Scientist: Which surface of the target does this antibody Fv cover?

Colleague: A patch of loops and a short helix on a DUF5675 domain-containing protein from Desulfovibrionaceae. Every structure and outcome here is a computed prediction, not a laboratory measurement.

Scientist: Numbering runs sequentially along each chain. The target is: MTDKFELIRLESNEAGTFGALCHGGQVFCLTLEPPDRNNAPDISCIPAGRYNCRRVRSPRFGPTFEVTGVPGRTHILFHQGNVAADTNGCVLLGSRYGALGRVRGVLDSGAAFGAFMARCDGLDGFELTISRTQGEG

The starting antibody is: VH: QITLKESGPTLVKPTQTLTLTCTFSGFSMSTDYVIISWIRQPPGKALEWLASITLNDIERNNPSLKSRLTVTKDTSKNQVVLTMTNMDPVDTATYYCARLTYDETGSLVMDIWGQGTLVTVSS VL: DIQMTQSPSSLSTSVGDRVTITCRASQDIRSLLAWYQQKPGKAPKLLIYAADDLESGVASRFSGSGSGTDFTFTISSLQPEDVATYFCQQSYSPRYTFGQGTKLEIK

Backbone model:
Amino acid sequence: MTDKFELIRLESNEAGTFGALCHGGQVFCLTLEPPDRNNAPDISCIPAGRYNCRRVRSPRFGPTFEVTGVPGRTHILFHQGNVAADTNGCVLLGSRYGALGRVRGVLDSGAAFGAFMARCDGLDGFELTISRTQGEG
Amino acid sequence: QITLKESGPTLVKPTQTLTLTCTFSGFSMSTDYVIISWIRQPPGKALEWLASITLNDIERNNPSLKSRLTVTKDTSKNQVVLTMTNMDPVDTATYYCARLTYDETGSLVMDIWGQGTLVTVSS
Amino acid sequence: DIQMTQSPSSLSTSVGDRVTITCRASQDIRSLLAWYQQKPGKAPKLLIYAADDLESGVASRFSGSGSGTDFTFTISSLQPEDVATYFCQQSYSPRYTFGQGTKLEIK
Repeated sequence: MTDKFELIRLESNEAGTFGALCHGGQVFCLTLEPPDRNNAPDISCIPAGRYNCRRVRSPRFGPTFEVTGVPGRTHILFHQGNVAADTNGCVLLGSRYGALGRVRGVLDSGAAFGAFMARCDGLDGFELTISRTQGEG
Repeated sequence: QITLKESGPTLVKPTQTLTLTCTFSGFSMSTDYVIISWIRQPPGKALEWLASITLNDIERNNPSLKSRLTVTKDTSKNQVVLTMTNMDPVDTATYYCARLTYDETGSLVMDIWGQGTLVTVSS
Repeated sequence: DIQMTQSPSSLSTSVGDRVTITCRASQDIRSLLAWYQQKPGKAPKLLIYAADDLESGVASRFSGSGSGTDFTFTISSLQPEDVATYFCQQSYSPRYTFGQGTKLEIK
């Protein structure tokens, strides 16, 4: 039995790609990824689709999960950060949206990342489906 | 008044490591979300972006120089430090630090620059 | 990396004349382009961001236009203090790249 997470993207603009992370039918945190730049390495959010994620240890970010099987991409991780500039293509987690000076970002990223890792306790991996709300915003 | 100022050696011998400090005032990385960037300009040539660092310690480096660059910060001192290894005469340039901020569209702009410091690399 | 090519490389004109400088990107960068003024021995100063948005405190004689790959910077009426080198810069990729510059002089 494979655990299944959903990332539902809600809005995408130059400040980033804003979404919600769901597990067991429940939204439990919010997400921020880079703006869509057609899957270009280091600058784009990854394509919508279905991915397998595996538990890894990043030298920079410590224990986390990697989104695997992304065409032309490696080291797509979940990690802490507040604005899109805090990542080179990874998925940032937060508890709420808010302003950080003149830019919209995610807040309480450390707590949200901790809650995500706690929800994944005992998992070696999970399935992630990334989708976007079309026409409904 | 917002200022950035570069400090460090003005003369470096080939193979040595360059360490430059950007000291800024009039803002804080923690109260305004800003990124500190390093840019250089060889005499009479185009500007070249080197590296940047965010409040959350996310470092980006120019890929052509990636193995030679390290950027660190001390937010409590309003300082960002560039370290560049294995200097060569072609690295002779004016080195700037600059503030990179989000505009109202969510794009990043380099709105305030330091005065720059000329670093000469010669034997 | 995204190459930024400016034209012309130098320009000499008279006070009061209209100045036009172009910048071409090697790929579509949408409107994510900035223009800088750099006077001799000084740091660059931001004039225009997002292709056509004037930075606060910058004189209204400066303007920008374009999107995609072709961008234009205009000084509507050249003033003596506008003698400088002008650079474009793309911000589409966080691997920022700059045009080689246009040196503007007065006849």

Round one changes heavy-chain T to H at position 54 and light-chain S to F at position 93. What happens?

Colleague: The pair is predicted to be severely damaging. Heavy-chain T54 originally hydrogen-bonds to target D86, and light-chain S93 grazes target I43. Afterward no reliable complex emerges, perhaps because the rings crowd the interface. The parent sequence, our running best, changes only when a round improves on it.

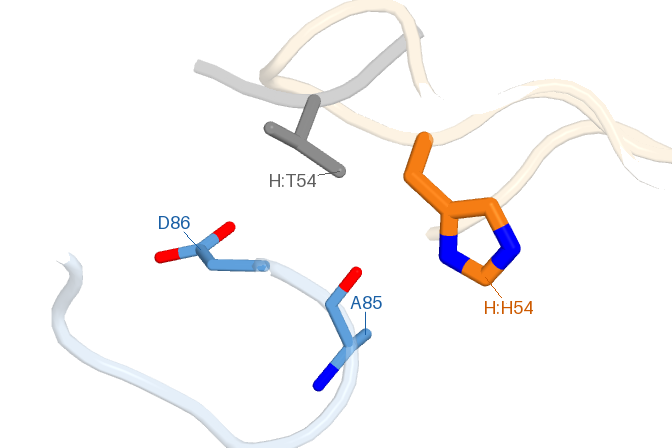
Heavy-chain position 54 changes from T (old, gray) to H (new, orange) beside target A85 and D86 (blue). Each close-up shows one of several predicted models, with close polar atoms joined by dashes; only those that persist from model to model count as bonds in the text.

Scientist: And heavy-chain N to P at position 56, with light-chain Y to F at position 92?

Colleague: That is predicted to be very damaging, leaving the antibody's placement uncertain. Proline cannot reproduce asparagine's hydrogen bonds to target N82 and D86, though the ring against target R37 also loses its hydroxyl.

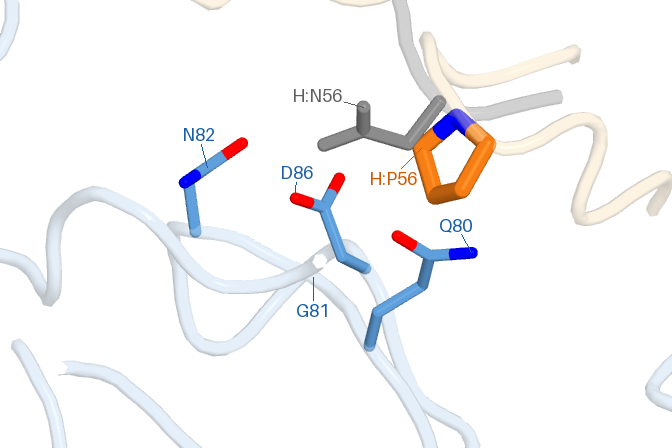
Heavy-chain N to P at position 56, with target N82 and D86.

Scientist: What about heavy-chain R to S at position 60 and D to T at position 103?

Colleague: They are predicted to be advantageous, and both enter the parent sequence. Serine gives up arginine's hydrogen bonds to target A85, T87 and N88, while position 103 only brushes target R102 either way. These contacts don't explain the gain.

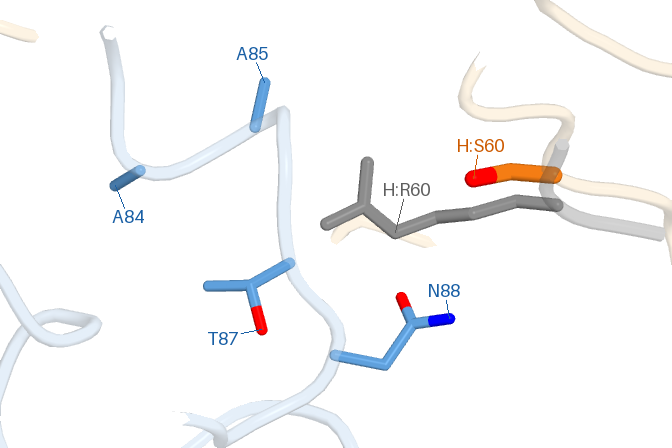
Heavy-chain R to S at position 60, with target A85, T87 and N88.

Scientist: Next, heavy-chain N to G at position 56 and T to N at position 103?

Colleague: This round is predicted to be highly damaging, with no dependable structure. Position 103 has little contact to lose, so I suspect the missing amide beside target N82 and D86.

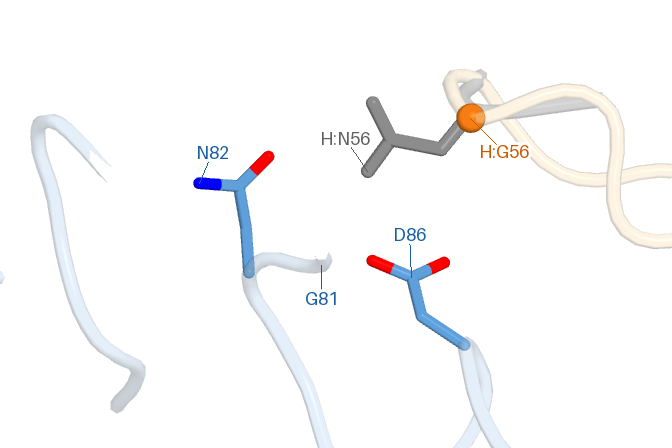
Heavy-chain N to G at position 56, with target N82 and D86.

Scientist: Heavy-chain D to F at position 32, I to Y at position 58 and T to E at position 103?

Colleague: Together they are predicted to be damaging. Tyrosine gains hydrogen bonds to target N88 but loses isoleucine's packing against target F61, possibly a poor trade. The other two positions stay largely uninvolved.

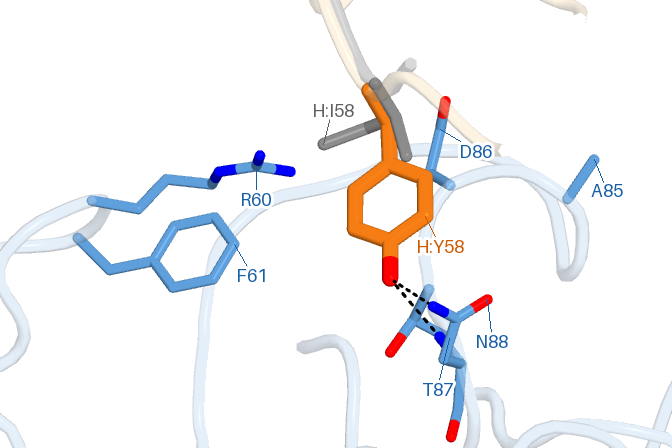
Heavy-chain I to Y at position 58, with target F61 and N88.

Scientist: How about heavy-chain S to R at position 60 and T to K at position 105?

Colleague: These are predicted to be advantageous, and both are kept. Arginine again hydrogen-bonds to target N88 and the backbone of A85 and T87, a plausible source of the gain. Lysine merely skims target E14. Heavy-chain T103 now rests against target R102, while heavy-chain Y102 loses its backbone bond there.

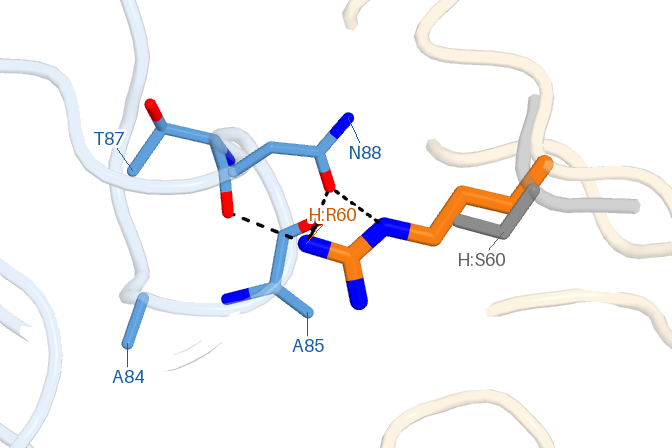
Heavy-chain S to R at position 60, with target A85, T87 and N88.

Scientist: Heavy-chain D to I at position 32, plus light-chain Y to A at position 92?

Colleague: That is predicted to be severely damaging, and no clear arrangement results. The aspartate only grazes target L100 and G101, so losing tyrosine's ring against target R37 may matter more.

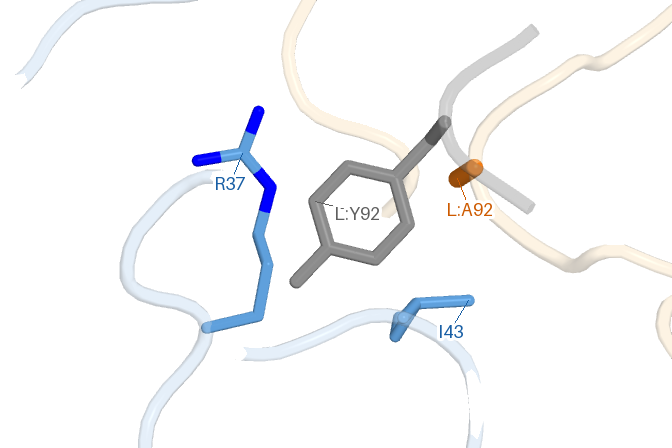
Light-chain Y to A at position 92, with target R37 and I43.

Scientist: And light-chain R to L at position 30 with Y to Q at position 92?

Colleague: They are predicted to be strongly damaging. The new contacts are uncertain, but leucine cannot keep arginine's salt bridge to target E14 or its bond to the D36 backbone, and glutamine offers target R37 no ring.

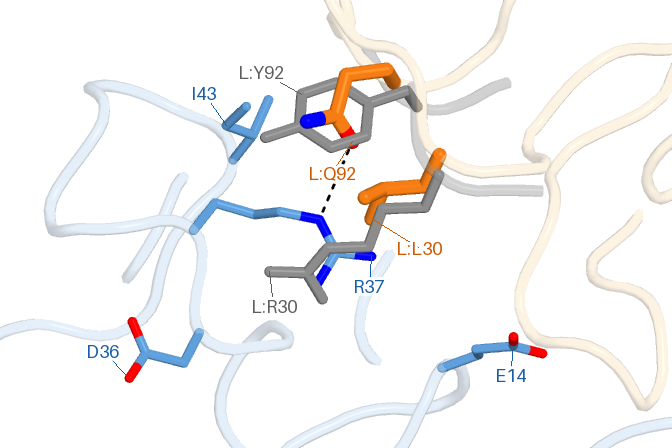
Light-chain R to L at position 30 and Y to Q at position 92, with target E14 and R37.

Scientist: What of heavy-chain I to R at position 58 and E to Y at position 104?

Colleague: The round is predicted to be very damaging, without a credible complex. It puts charge where isoleucine meets target F61 and D86, and removes the acid paired with target R102. Either could be responsible.

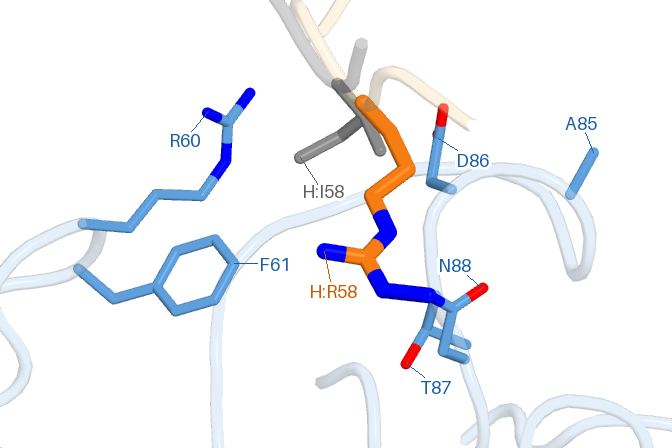
Heavy-chain I to R at position 58, with target R60, F61 and D86.

Scientist: Heavy-chain T to G at position 54 and G to I at position 106?

Colleague: These are predicted to be highly damaging, leaving the geometry unresolved. Threonine's hydroxyl no longer serves target D86, and isoleucine may be too bulky where glycine skims target E14 and A15.

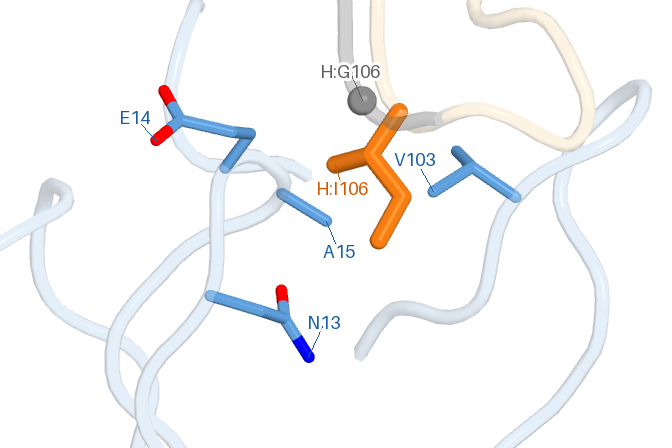
Heavy-chain G to I at position 106, with target E14 and A15.

Scientist: Then heavy-chain T to E at position 54 and I to H at position 58?

Colleague: That is predicted to be severely damaging. The antibody sits differently, and both positions lose steady contact, including with target D86. Repulsion between glutamate and that aspartate may contribute.

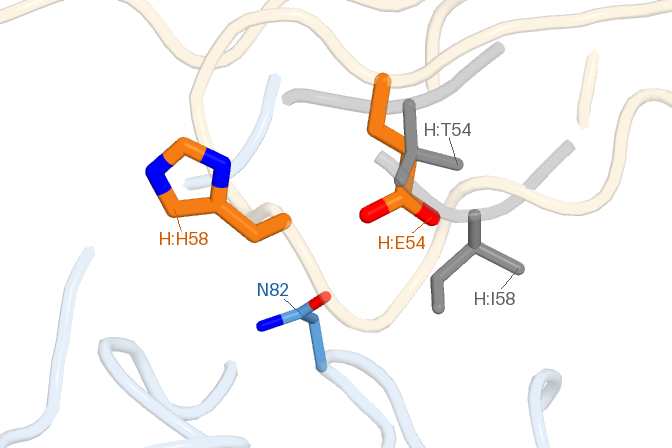
Heavy-chain T to E at position 54 and I to H at position 58 near target N82, with the old binder overlaid on the new pose.

Scientist: Heavy-chain S to D at position 30, T to L at position 31 and D to G at position 32?

Colleague: The trio is predicted to be advantageous and joins the parent sequence. Position 30 still makes no steady contact, leucine brushes target L100, and glycine lies near target N82, V83 and D86. Heavy-chain Y33 trades target V83 and D86 for G101, while heavy-chain N56 swaps its bond to target N82 for the Q80 and D86 backbones. Glycine's flexibility might allow this resettling.

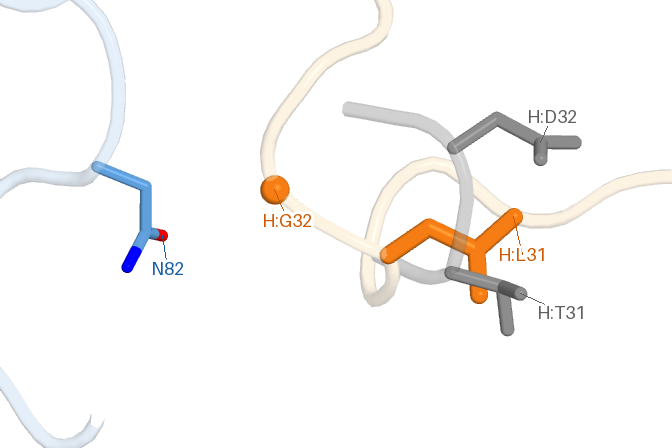
Heavy-chain T to L at position 31 and D to G at position 32 near target N82, with the old binder overlaid on the new pose.

Scientist: What about heavy-chain N to R at position 56 and Y to H at position 102, with light-chain Y to F at position 92?

Colleague: They are predicted to be strongly damaging. Arginine reaches target N82 but drops asparagine's backbone bonds. Histidine keeps tyrosine's packing without its bond to target A85, and phenylalanine loses target I43 and a backbone bond to R37. Packing alone seems insufficient.

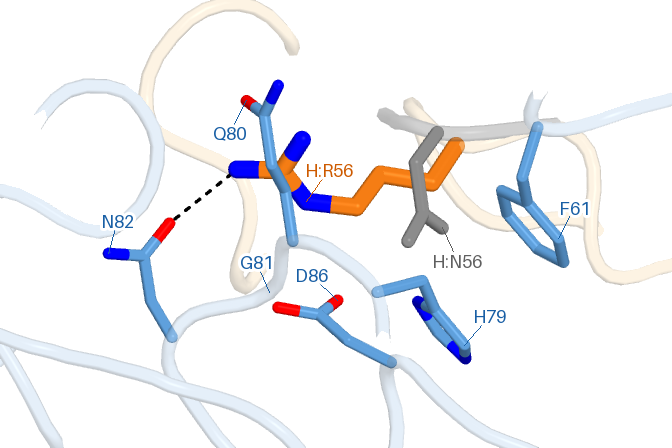
Heavy-chain N to R at position 56, with target Q80, N82 and D86.

Scientist: Heavy-chain R to E at position 60, T to N at position 103 and E to R at position 104?

Colleague: This is predicted to be very damaging, with no trustworthy placement. Glutamate cannot donate arginine's hydrogen bonds to the target backbone. Target R102, previously against the threonine and paired with heavy-chain E104, would probably face a like charge.

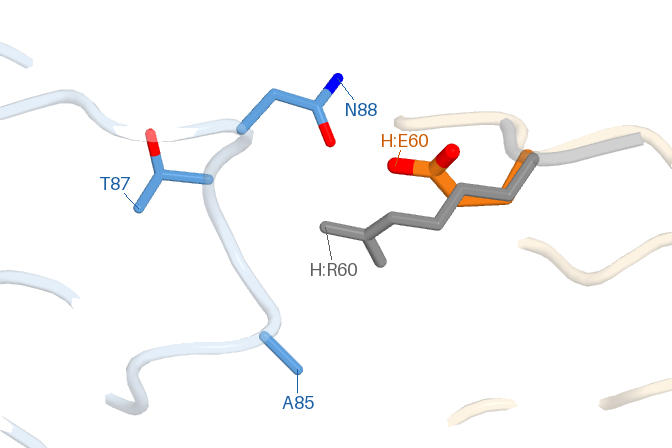
Heavy-chain R to E at position 60, overlaid on the earlier pose, with target A85, T87 and N88.

Scientist: And heavy-chain Y to D at position 33 and N to R at position 56, plus light-chain Y to W at position 49?

Colleague: The set is predicted to be highly damaging. Arginine gains a salt bridge to target D86 but forfeits the Q80 and D86 backbone bonds. Aspartate loses target G101, and tryptophan loses tyrosine's packing and hydrogen bond with target R102.

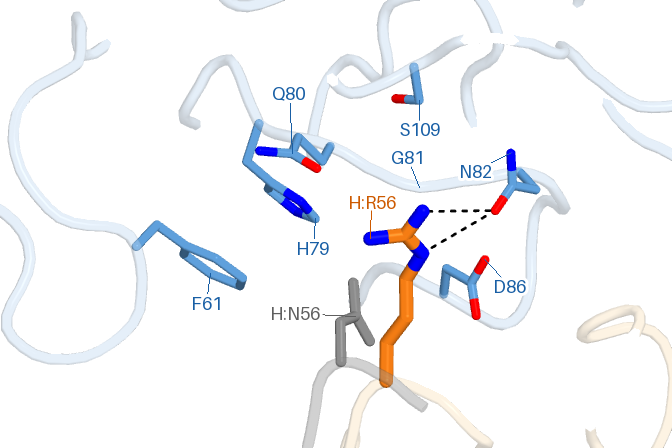
Heavy-chain N to R at position 56, with target Q80, G81 and D86.

Scientist: Heavy-chain T to S at position 54 and N to S at position 56?

Colleague: Together they are predicted to be severely damaging. Position 54 remains a light contact, while serine 56 only grazes target N82 and D86, apparently too short for asparagine's backbone bonds.

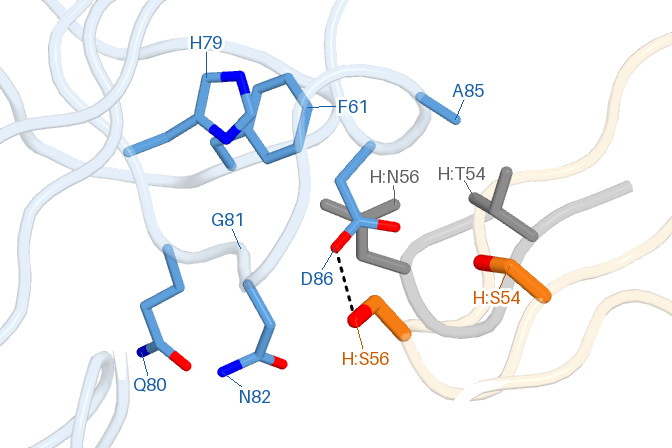
Heavy-chain T to S at position 54 and N to S at position 56, with target Q80 and D86.

Scientist: How about heavy-chain G to D at position 32 and T to D at position 103?

Colleague: These reversions are predicted to be strongly damaging. Position 32 loses contact, and 103 loosens against target R102. Heavy-chain Y33 returns to target V83 and D86, and heavy-chain N56 loses its bonds to the target backbone, suggesting the earlier resettling is undone.

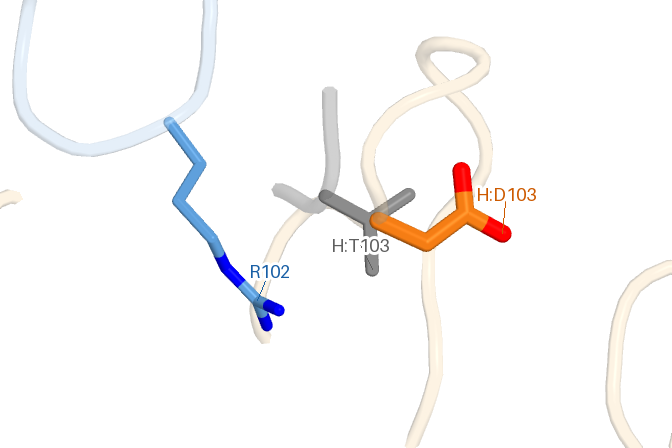
Heavy-chain T to D at position 103, with target R102.

Scientist: Which design comes out best?

Colleague: Round twelve's, predicted to be far better than the start. It carries heavy-chain D30, L31, G32, T103 and K105: VH: QITLKESGPTLVKPTQTLTLTCTFSGFSMDLGYVIISWIRQPPGKALEWLASITLNDIERNNPSLKSRLTVTKDTSKNQVVLTMTNMDPVDTATYYCARLTYTEKGSLVMDIWGQGTLVTVSS VL: DIQMTQSPSSLSTSVGDRVTITCRASQDIRSLLAWYQQKPGKAPKLLIYAADDLESGVASRFSGSGSGTDFTFTISSLQPEDVATYFCQQSYSPRYTFGQGTKLEIK

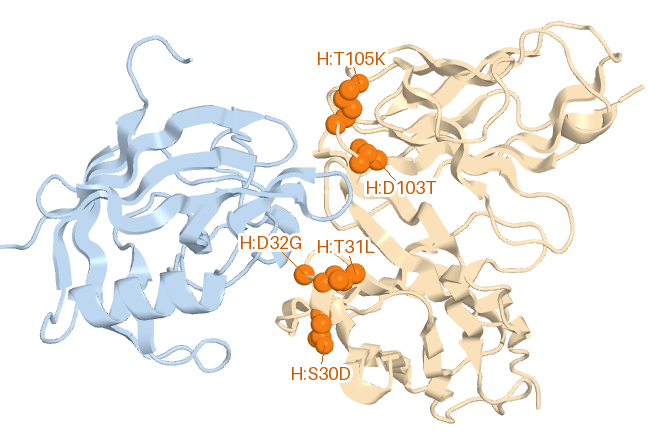
The final complex, with target pale blue, binder pale orange and side chains differing from the start as orange spheres.

Scientist: So what does this target want?

Colleague: Around target D86, the predictions favor heavy-chain hydrogen bonders that reach the backbone: an amide at 56, arginine at 60 and tyrosine at 102, alongside threonine at 54, isoleucine at 58, tyrosine at 33 and flexible glycine at 32. Target R102 suits heavy-chain T103 and acidic E104, with light-chain Y49 and E55. Target E14 pairs with light-chain R30, and target R37 with the ring of light-chain Y92.

The predictions disfavor replacing heavy-chain T54, N56 or I58, losing light-chain Y92, or breaking those salt bridges. Every round combines changes, so each individual preference remains an inference.